# A nanobody against the aromatic patch of a Cro-like protein

This site poses a problem of fit: a binder has to cover a cluster of phenylalanines and aliphatic side chains while accommodating the polar backbone that runs between them. The target is a putative phage-associated Cro-like protein from Lactobacillales. All structures and effects on binding here are computational judgments from a predicted interface, not measurements.

Target sequence: MFVNLKRLKAERVAKGMTQDEISKNLEWSKAKYTKLENGYSKLGADDLAKIANIIGIEDMNIFFNFDVDEMERERTKQLVS

Starting nanobody (VHH): EVQLVESGGGLVKPGGSLRLSCAASGFTFSTALLAWFRQAPGKEREFVSAIMDDGSTVYADSVKGRFTISRDNAKNSLYLQMNSLRAEDTAVYYCAAKVRISSTTFRHYWGQGTLVTVSS

The two are predicted to dock like this:
């Protein structure tokens, strides 16, 4: 799966939200949310965006993990050499 | 050899529109996670939008409702339609791909970028 579910769980917990609370805010069953967060159901980009909005996440790359820092280091190295 | 080649950048007035393209080769395009990032002068590269292999899409809040990401798997091409452009959208735009190479391992590829300048 392309989505970092461990990070998703960490961000929910950091906001102090239980799975039940976030499910109520999403107007989903707890079972739907729990299966998505645990990887038993496929998490689509639309559902990820809804979850991120409830948690208050502005940088969606935290869930996709494109290595922006590594590419910046490689670009800088190419410019210097 | 993997290649991602962006095109379609240029100078546009505020409120204008621009369509970016990214031609891909050297990997299985249809199963890749594809994204656009941008980098304004003096700023870190930031996420703009992503499109998954199932066609579902995600946008940064700053571009929602103005930008539309799309993919054409038959042409191995990724697109970004940019409408209602603002000066703050000025940046080098990068095409990116994340490709699964094993059950636990992904590889990332980046294009060289295309410059978009939004100025009066």
């Amino acid at each position: 799966m392309f989505v970092n579910l461990k990070r998703l769980k960490a961000e929910r917990v950091a906001k102090g939200m239980t799975q039940d609370e976030i499910s109520k805010n999403l107007e989903w069953s707890k079972a739907k949310y729990t299966k998505l967060e645990n990887g038993y159901s496929k998490l689509g980009a639309d559902d990820l965006a809804k979850i991120a909005n409830i948690i208050g996440i502005e940088d969606m790359n935290i869930f996709f993990n494109f290595d922006v820092d590594e590419m910046e280091r490689e670009r800088t190295k190419q410019l210097v050499s | 050899e993997v290649q991602l080649v962006e095109s379609g950048g240029g100078l546009v007035k505020p409120g204008g529109s621009l369509r970016l393209s990214c031609a891909a080769s050297g990997f299985t395009f249809s199963t890749a996670l594809l994204a656009w990032f941008r980098q304004a002068p003096g700023k870190e590269r930031e996420f703009v939008s992503a499109i998954m292999d199932d066609g579902s899409t995600v946008y940064a809040d700053s571009v929602k409702g103005r930008f539309t990401i799309s993919r054409d798997n038959a042409k191995n091409s990724l697109y970004l339609q940019m409408n209602s452009l603002r000066a703050e959208d000025t940046a080098v735009y990068y095409c990116a791909a994340k490709v699964r190479i094993s059950s636990t391992t992904f590889r990332h590829y980046w294009g060289q970028g295309t410059l978009v300048t939004v100025s009066s």

Numbering is sequential along each chain and follows no antibody scheme. In the starting design, which is the first lead, target Phe2, Phe64 and Phe66 lie against the nanobody's CDR loops and framework. Toward the edges, binder Asp53 and Asp54 form salt bridges with target Lys42, and binder Arg45 forms one with target Glu72.

## CDR3 and CDR1 around the phenylalanines

His108Glu is worth a look, because it is predicted to impair binding. In the current lead, this CDR3 histidine rests against target Phe66 and hydrogen-bonds to the backbone of target Asn65. Glutamate may have the wrong geometry to replace it, but the candidate has no reliable pose in which to check.

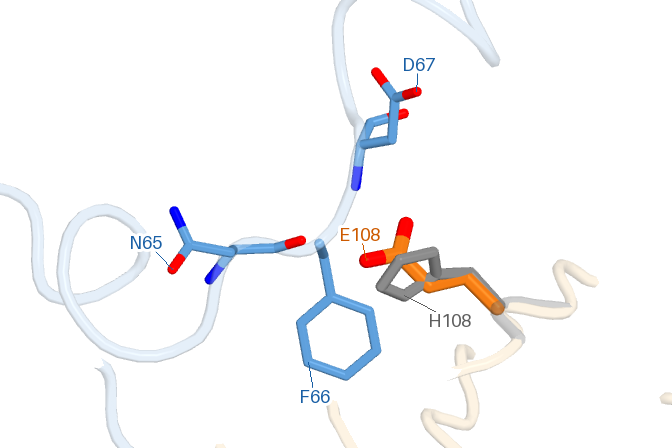
His108Glu overlaid on the lead's pose near target Asn65, Phe66 and Asp67, with the old side chain gray, the new one orange and target residues blue. Each close-up shows one of several predicted models, with close polar atoms joined by dashes; the text counts only contacts that most of the models share.

The bottom line on Lys98His is poorer predicted binding. Binder Lys98, also in CDR3, lies along target Phe2 and Phe66 and donates a hydrogen bond to the Phe64 backbone. The candidate's placement is uncertain, though a shorter, stiffer histidine plausibly cannot do both jobs.

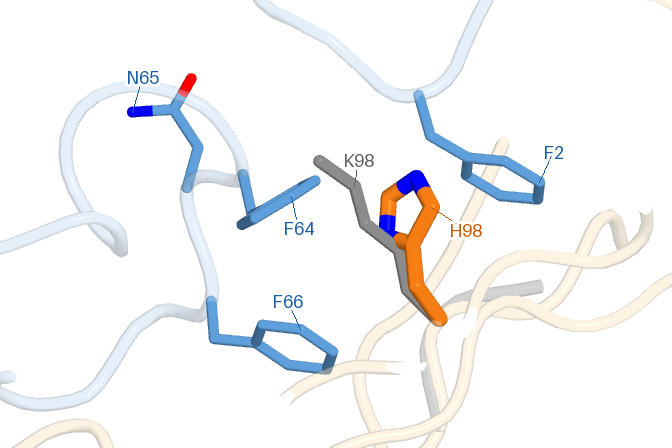
Lys98His overlaid on the lead's pose, with target Phe2, Phe64, Asn65 and Phe66.

Should the binder carry Ala32Gly, its affinity is expected to fall. This CDR1 alanine only grazes target Phe2, so direct contact explains little, and the glycine version cannot be placed with confidence. Added flexibility may unsettle neighboring binder Leu33, which sits against the phenylalanine cluster.

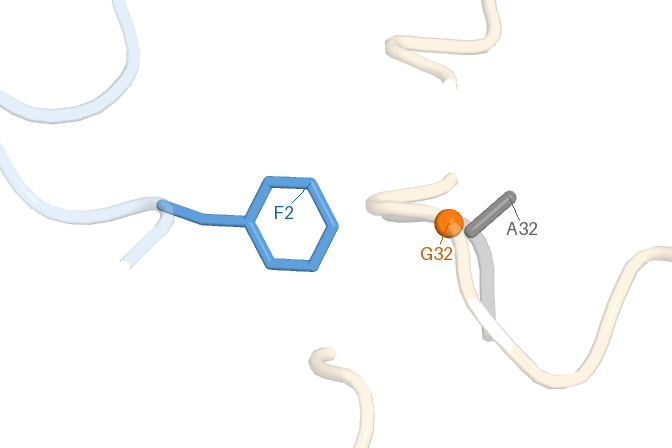
Ala32Gly overlaid on the lead's pose beside target Phe2.

His108Leu merits attention, because it weakens modelled binding. Leucine could in principle cover target Phe66, but its side chain cannot reproduce the histidine's hydrogen bond to the target backbone. No dependable pose emerges, so a need for polarity here is an inference.

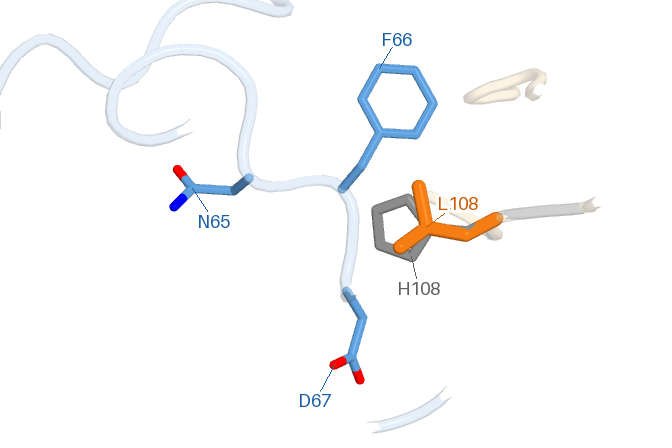
His108Leu overlaid on the lead's pose, with target Asn65, Phe66 and Asp67.

The verdict on His108Asp is greatly improved predicted binding, and this candidate becomes the current lead. Aspartate keeps the contact with target Phe66 and hydrogen-bonds to the backbone of target Asp67 instead of Asn65. Binder Lys98 now picks up the Asn65 backbone, so more of this target loop has polar partners. Since glutamate carries the same charge and fares worse than histidine, the benefit probably depends on where the shorter side chain holds its carboxylate.

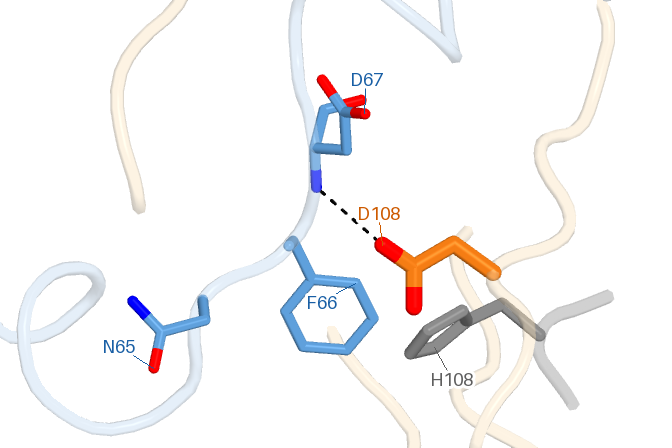
His108Asp beside target Asn65, Phe66 and Asp67.

## CDR2 beside target Ala45

Should the binder also carry Met52Phe, its computed affinity rises, and the mutation joins His108Asp in the current lead. The methionine touches target Phe2, Gly44 and Ala45, whereas phenylalanine gives up Gly44 and adds Val3 and Phe64. Binder Asp53 loses its salt bridge to target Lys42, and binder Ser56 loses its hydrogen bond and packing with target Ala45. Seating a ring in the aromatic cluster apparently outweighs those losses.

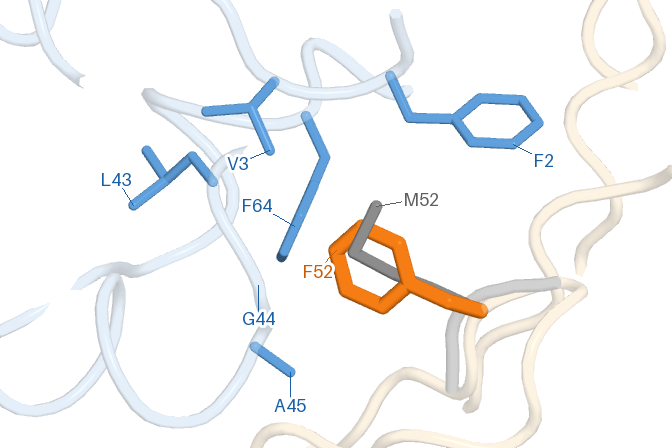
Met52Phe among target Phe2, Val3, Leu43, Gly44, Ala45 and Phe64.

Phe52Leu deserves a look, because it is predicted to reduce binding. Leucine retains target Phe64 but loses Phe2, Val3 and Ala45. Hydrophobic character alone seems insufficient, and the breadth of the ring is probably what lets it span this surface.

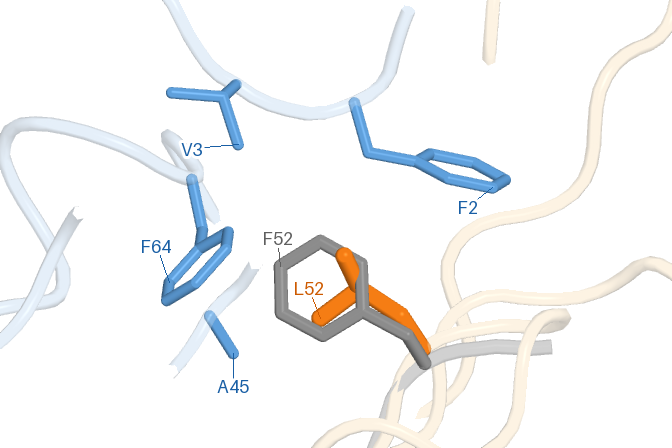
Phe52Leu with target Phe2, Val3, Ala45 and Phe64.

The bottom line on Thr57Asp is essentially unchanged predicted binding. The binder's threonine only brushes target Ala45 and Asp46, and aspartate just brushes Ala45. There seems to be little to gain or lose at so peripheral a position, and the current lead keeps threonine.

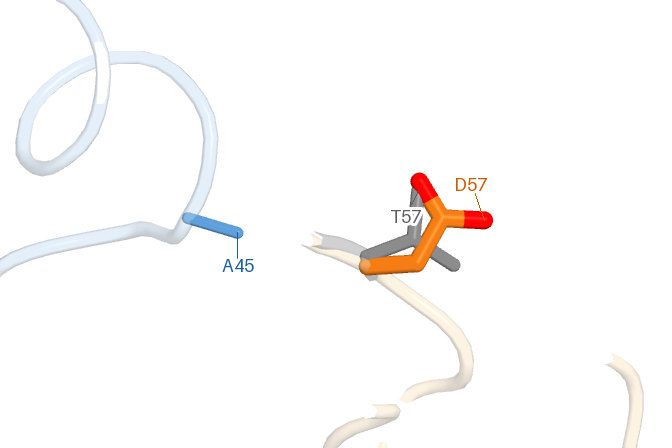
Thr57Asp beside target Ala45.

## CDR3 and the target's N-terminus

Should the binder carry Lys98Phe, its affinity is expected to fall sharply. In the current lead, the lysine lies against target Phe2 and Phe66 while bonding to the backbone of both Phe64 and Asn65. A phenyl ring offers no donor for those bonds, which may be why it fares badly even among aromatic neighbors. Its own contacts remain unresolved.

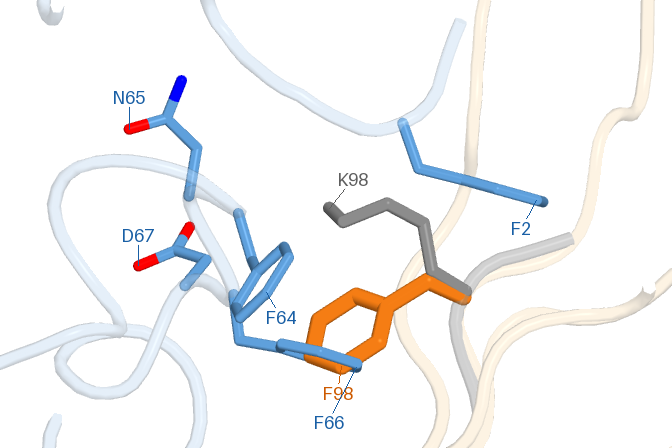
Lys98Phe overlaid on the lead's pose, with target Phe2, Phe64, Asn65, Phe66 and Asp67.

Phe106Trp is worth noting, because it severely impairs modelled binding. Binder Phe106 covers target Met1 and Phe2. The larger indole may not fit against this end of the target chain, although there is no trustworthy pose to confirm a clash.

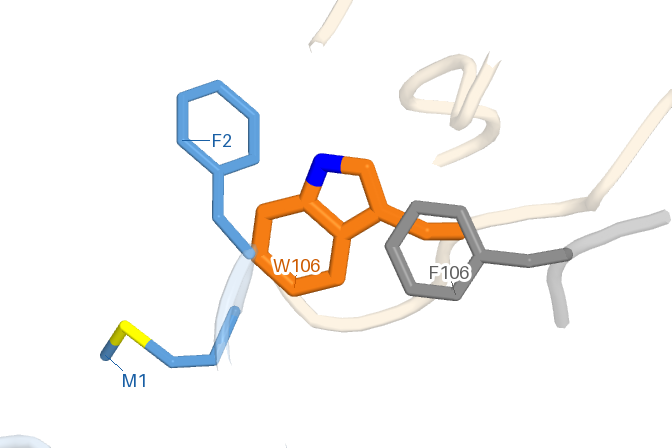
Phe106Trp beside target Met1 and Phe2.

For Arg100Val, the upshot is much poorer predicted binding. Binder Arg100 makes only glancing contact with target Met1, and the valine candidate has no well-defined placement. The contacts do not explain so large a loss, though a β-branched residue might alter the shape of CDR3.

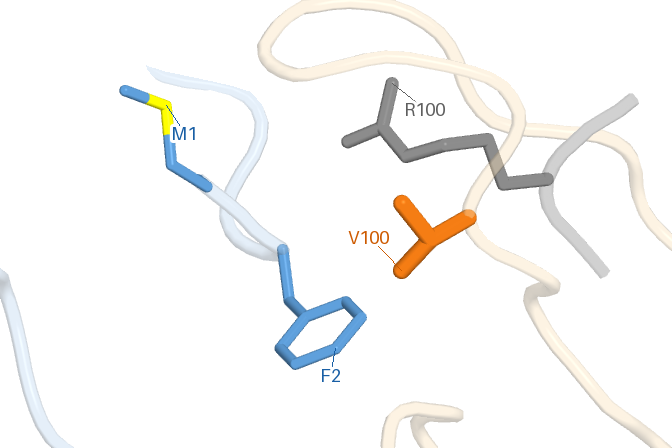
Arg100Val beside target Met1 and Phe2.

## The CDR2 and CDR1 flank

Should the binder carry Ser56Gly, its predicted affinity rises, and the current lead takes on this mutation alongside Met52Phe + His108Asp. The serine, whose hydrogen bond is already gone with Phe52 in place, merely skims target Ala45, as does glycine. The contacts therefore leave the gain unexplained. Glycine may let the CDR2 turn adopt a less strained backbone conformation.

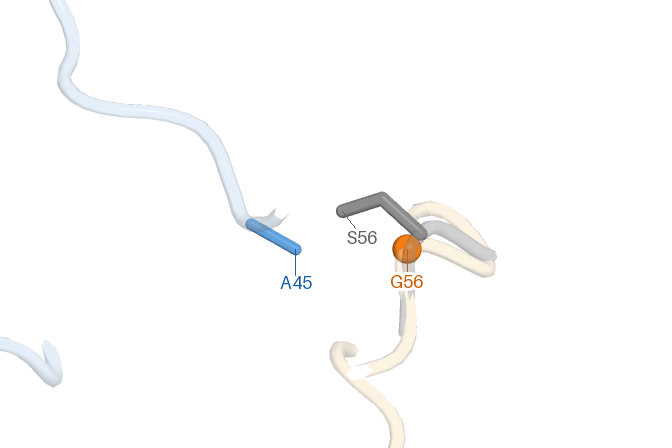
Ser56Gly beside target Ala45.

Leu33Trp calls for a look, because it is predicted to weaken binding greatly. This CDR1 leucine meets target Phe2, Phe64 and Phe66 at the center of the interface. The candidate cannot be positioned reliably, but tryptophan is likely too bulky for the space that leucine fills.

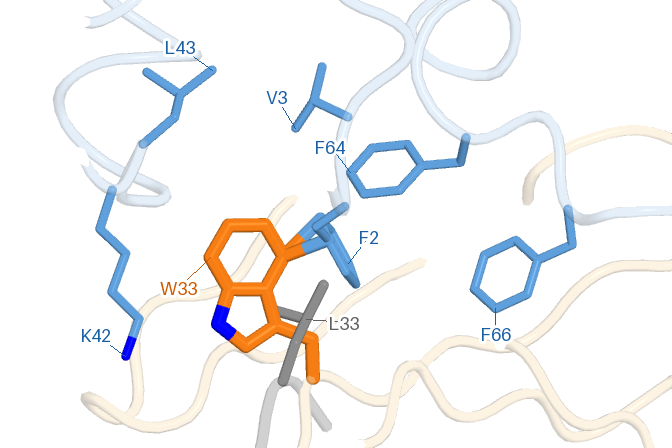
Leu33Trp with target Phe2, Val3, Lys42, Leu43, Phe64 and Phe66.

The bottom line on Val58Tyr is far poorer computed binding. Binder Val58 nestles against target Ala45, Met60 and Phe64, a nonpolar surface suited to a compact side chain. Tyrosine adds length and a hydroxyl, either of which could disrupt that fit, and the modelled complex is too uncertain to say which.

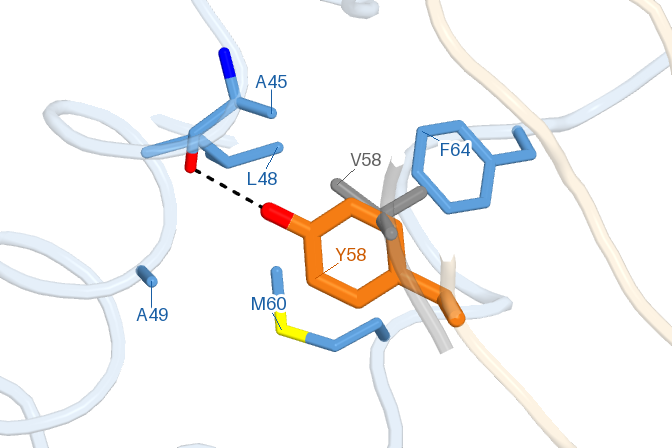
Val58Tyr with target Ala45, Leu48, Ala49, Met60 and Phe64.

## CDR3 along the target's loops

Should the binder carry Phe106Asn, its affinity is expected to hold about steady, and the current lead retains phenylalanine. Asparagine still contacts target Phe2 but lets go of Met1. Elsewhere, binder Tyr94 gains contact with target Met71, while binder Phe52 loses target Phe2. These shifts may offset one another. Taken with the tryptophan result, this suggests that the position tolerates losing its ring better than enlarging it.

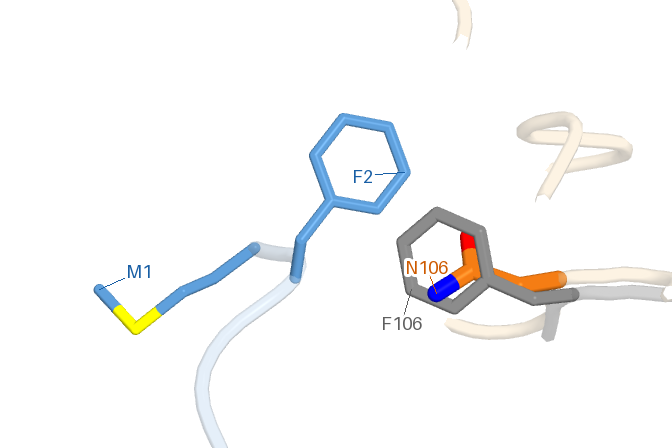
Phe106Asn beside target Met1 and Phe2.

Asp108Ser is worth examining, because it sharply lowers predicted binding. Serine stays against target Phe66 but lacks the hydrogen bond to the Asp67 backbone, and binder Phe52 loses its contact with target Phe2. Being small and polar appears not to be enough, which points again to the reach and acceptor geometry of aspartate.

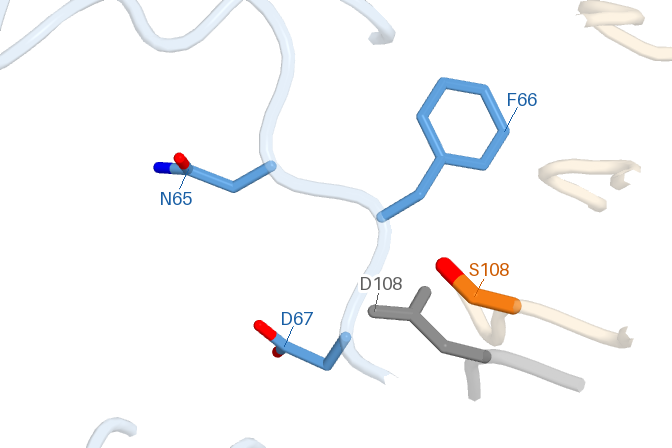
Asp108Ser beside target Asn65, Phe66 and Asp67.

## The interface as a whole

The best-ranked candidate is Met52Phe + Ser56Gly + His108Asp. It is predicted to bind far better than the starting design, and its interface is modelled with confidence.

Its sequence: EVQLVESGGGLVKPGGSLRLSCAASGFTFSTALLAWFRQAPGKEREFVSAIFDDGGTVYADSVKGRFTISRDNAKNSLYLQMNSLRAEDTAVYYCAAKVRISSTTFRDYWGQGTLVTVSS

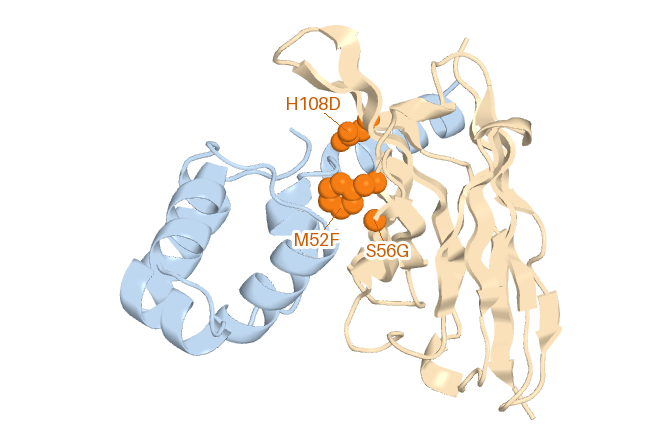
The whole complex, with the target pale blue, the binder pale orange and the positions of Met52Phe + Ser56Gly + His108Asp as orange spheres.

The predictions favor a closely fitted nonpolar surface around target Phe2, Phe64 and Phe66. On the binder, that means leucine at 33, compact valine at 58, and phenylalanine in preference to methionine or leucine at 52. Binder Ala35 and Ala96 also meet target Phe66, while framework Phe37, Arg45, Phe47 and Trp110 cover the target stretch from Met60 to Met71. These supporting positions are not varied here, so their preferences remain open.

The favored polar contacts go to the target's backbone: a long donor, binder Lys98, reaches Phe64 and Asn65, and a short acceptor, binder Asp108, reaches Asp67. The starting salt bridges are absent from the best model. At the binder's periphery, the predictions favor glycine at 56 in the presence of Phe52, along with keeping Ala32 and Arg100 despite their light contacts, and they tolerate aspartate at 57 and asparagine at 106. They argue against tryptophan at 33 or 106, tyrosine at 58, histidine or phenylalanine at 98, and glutamate, leucine or serine at 108.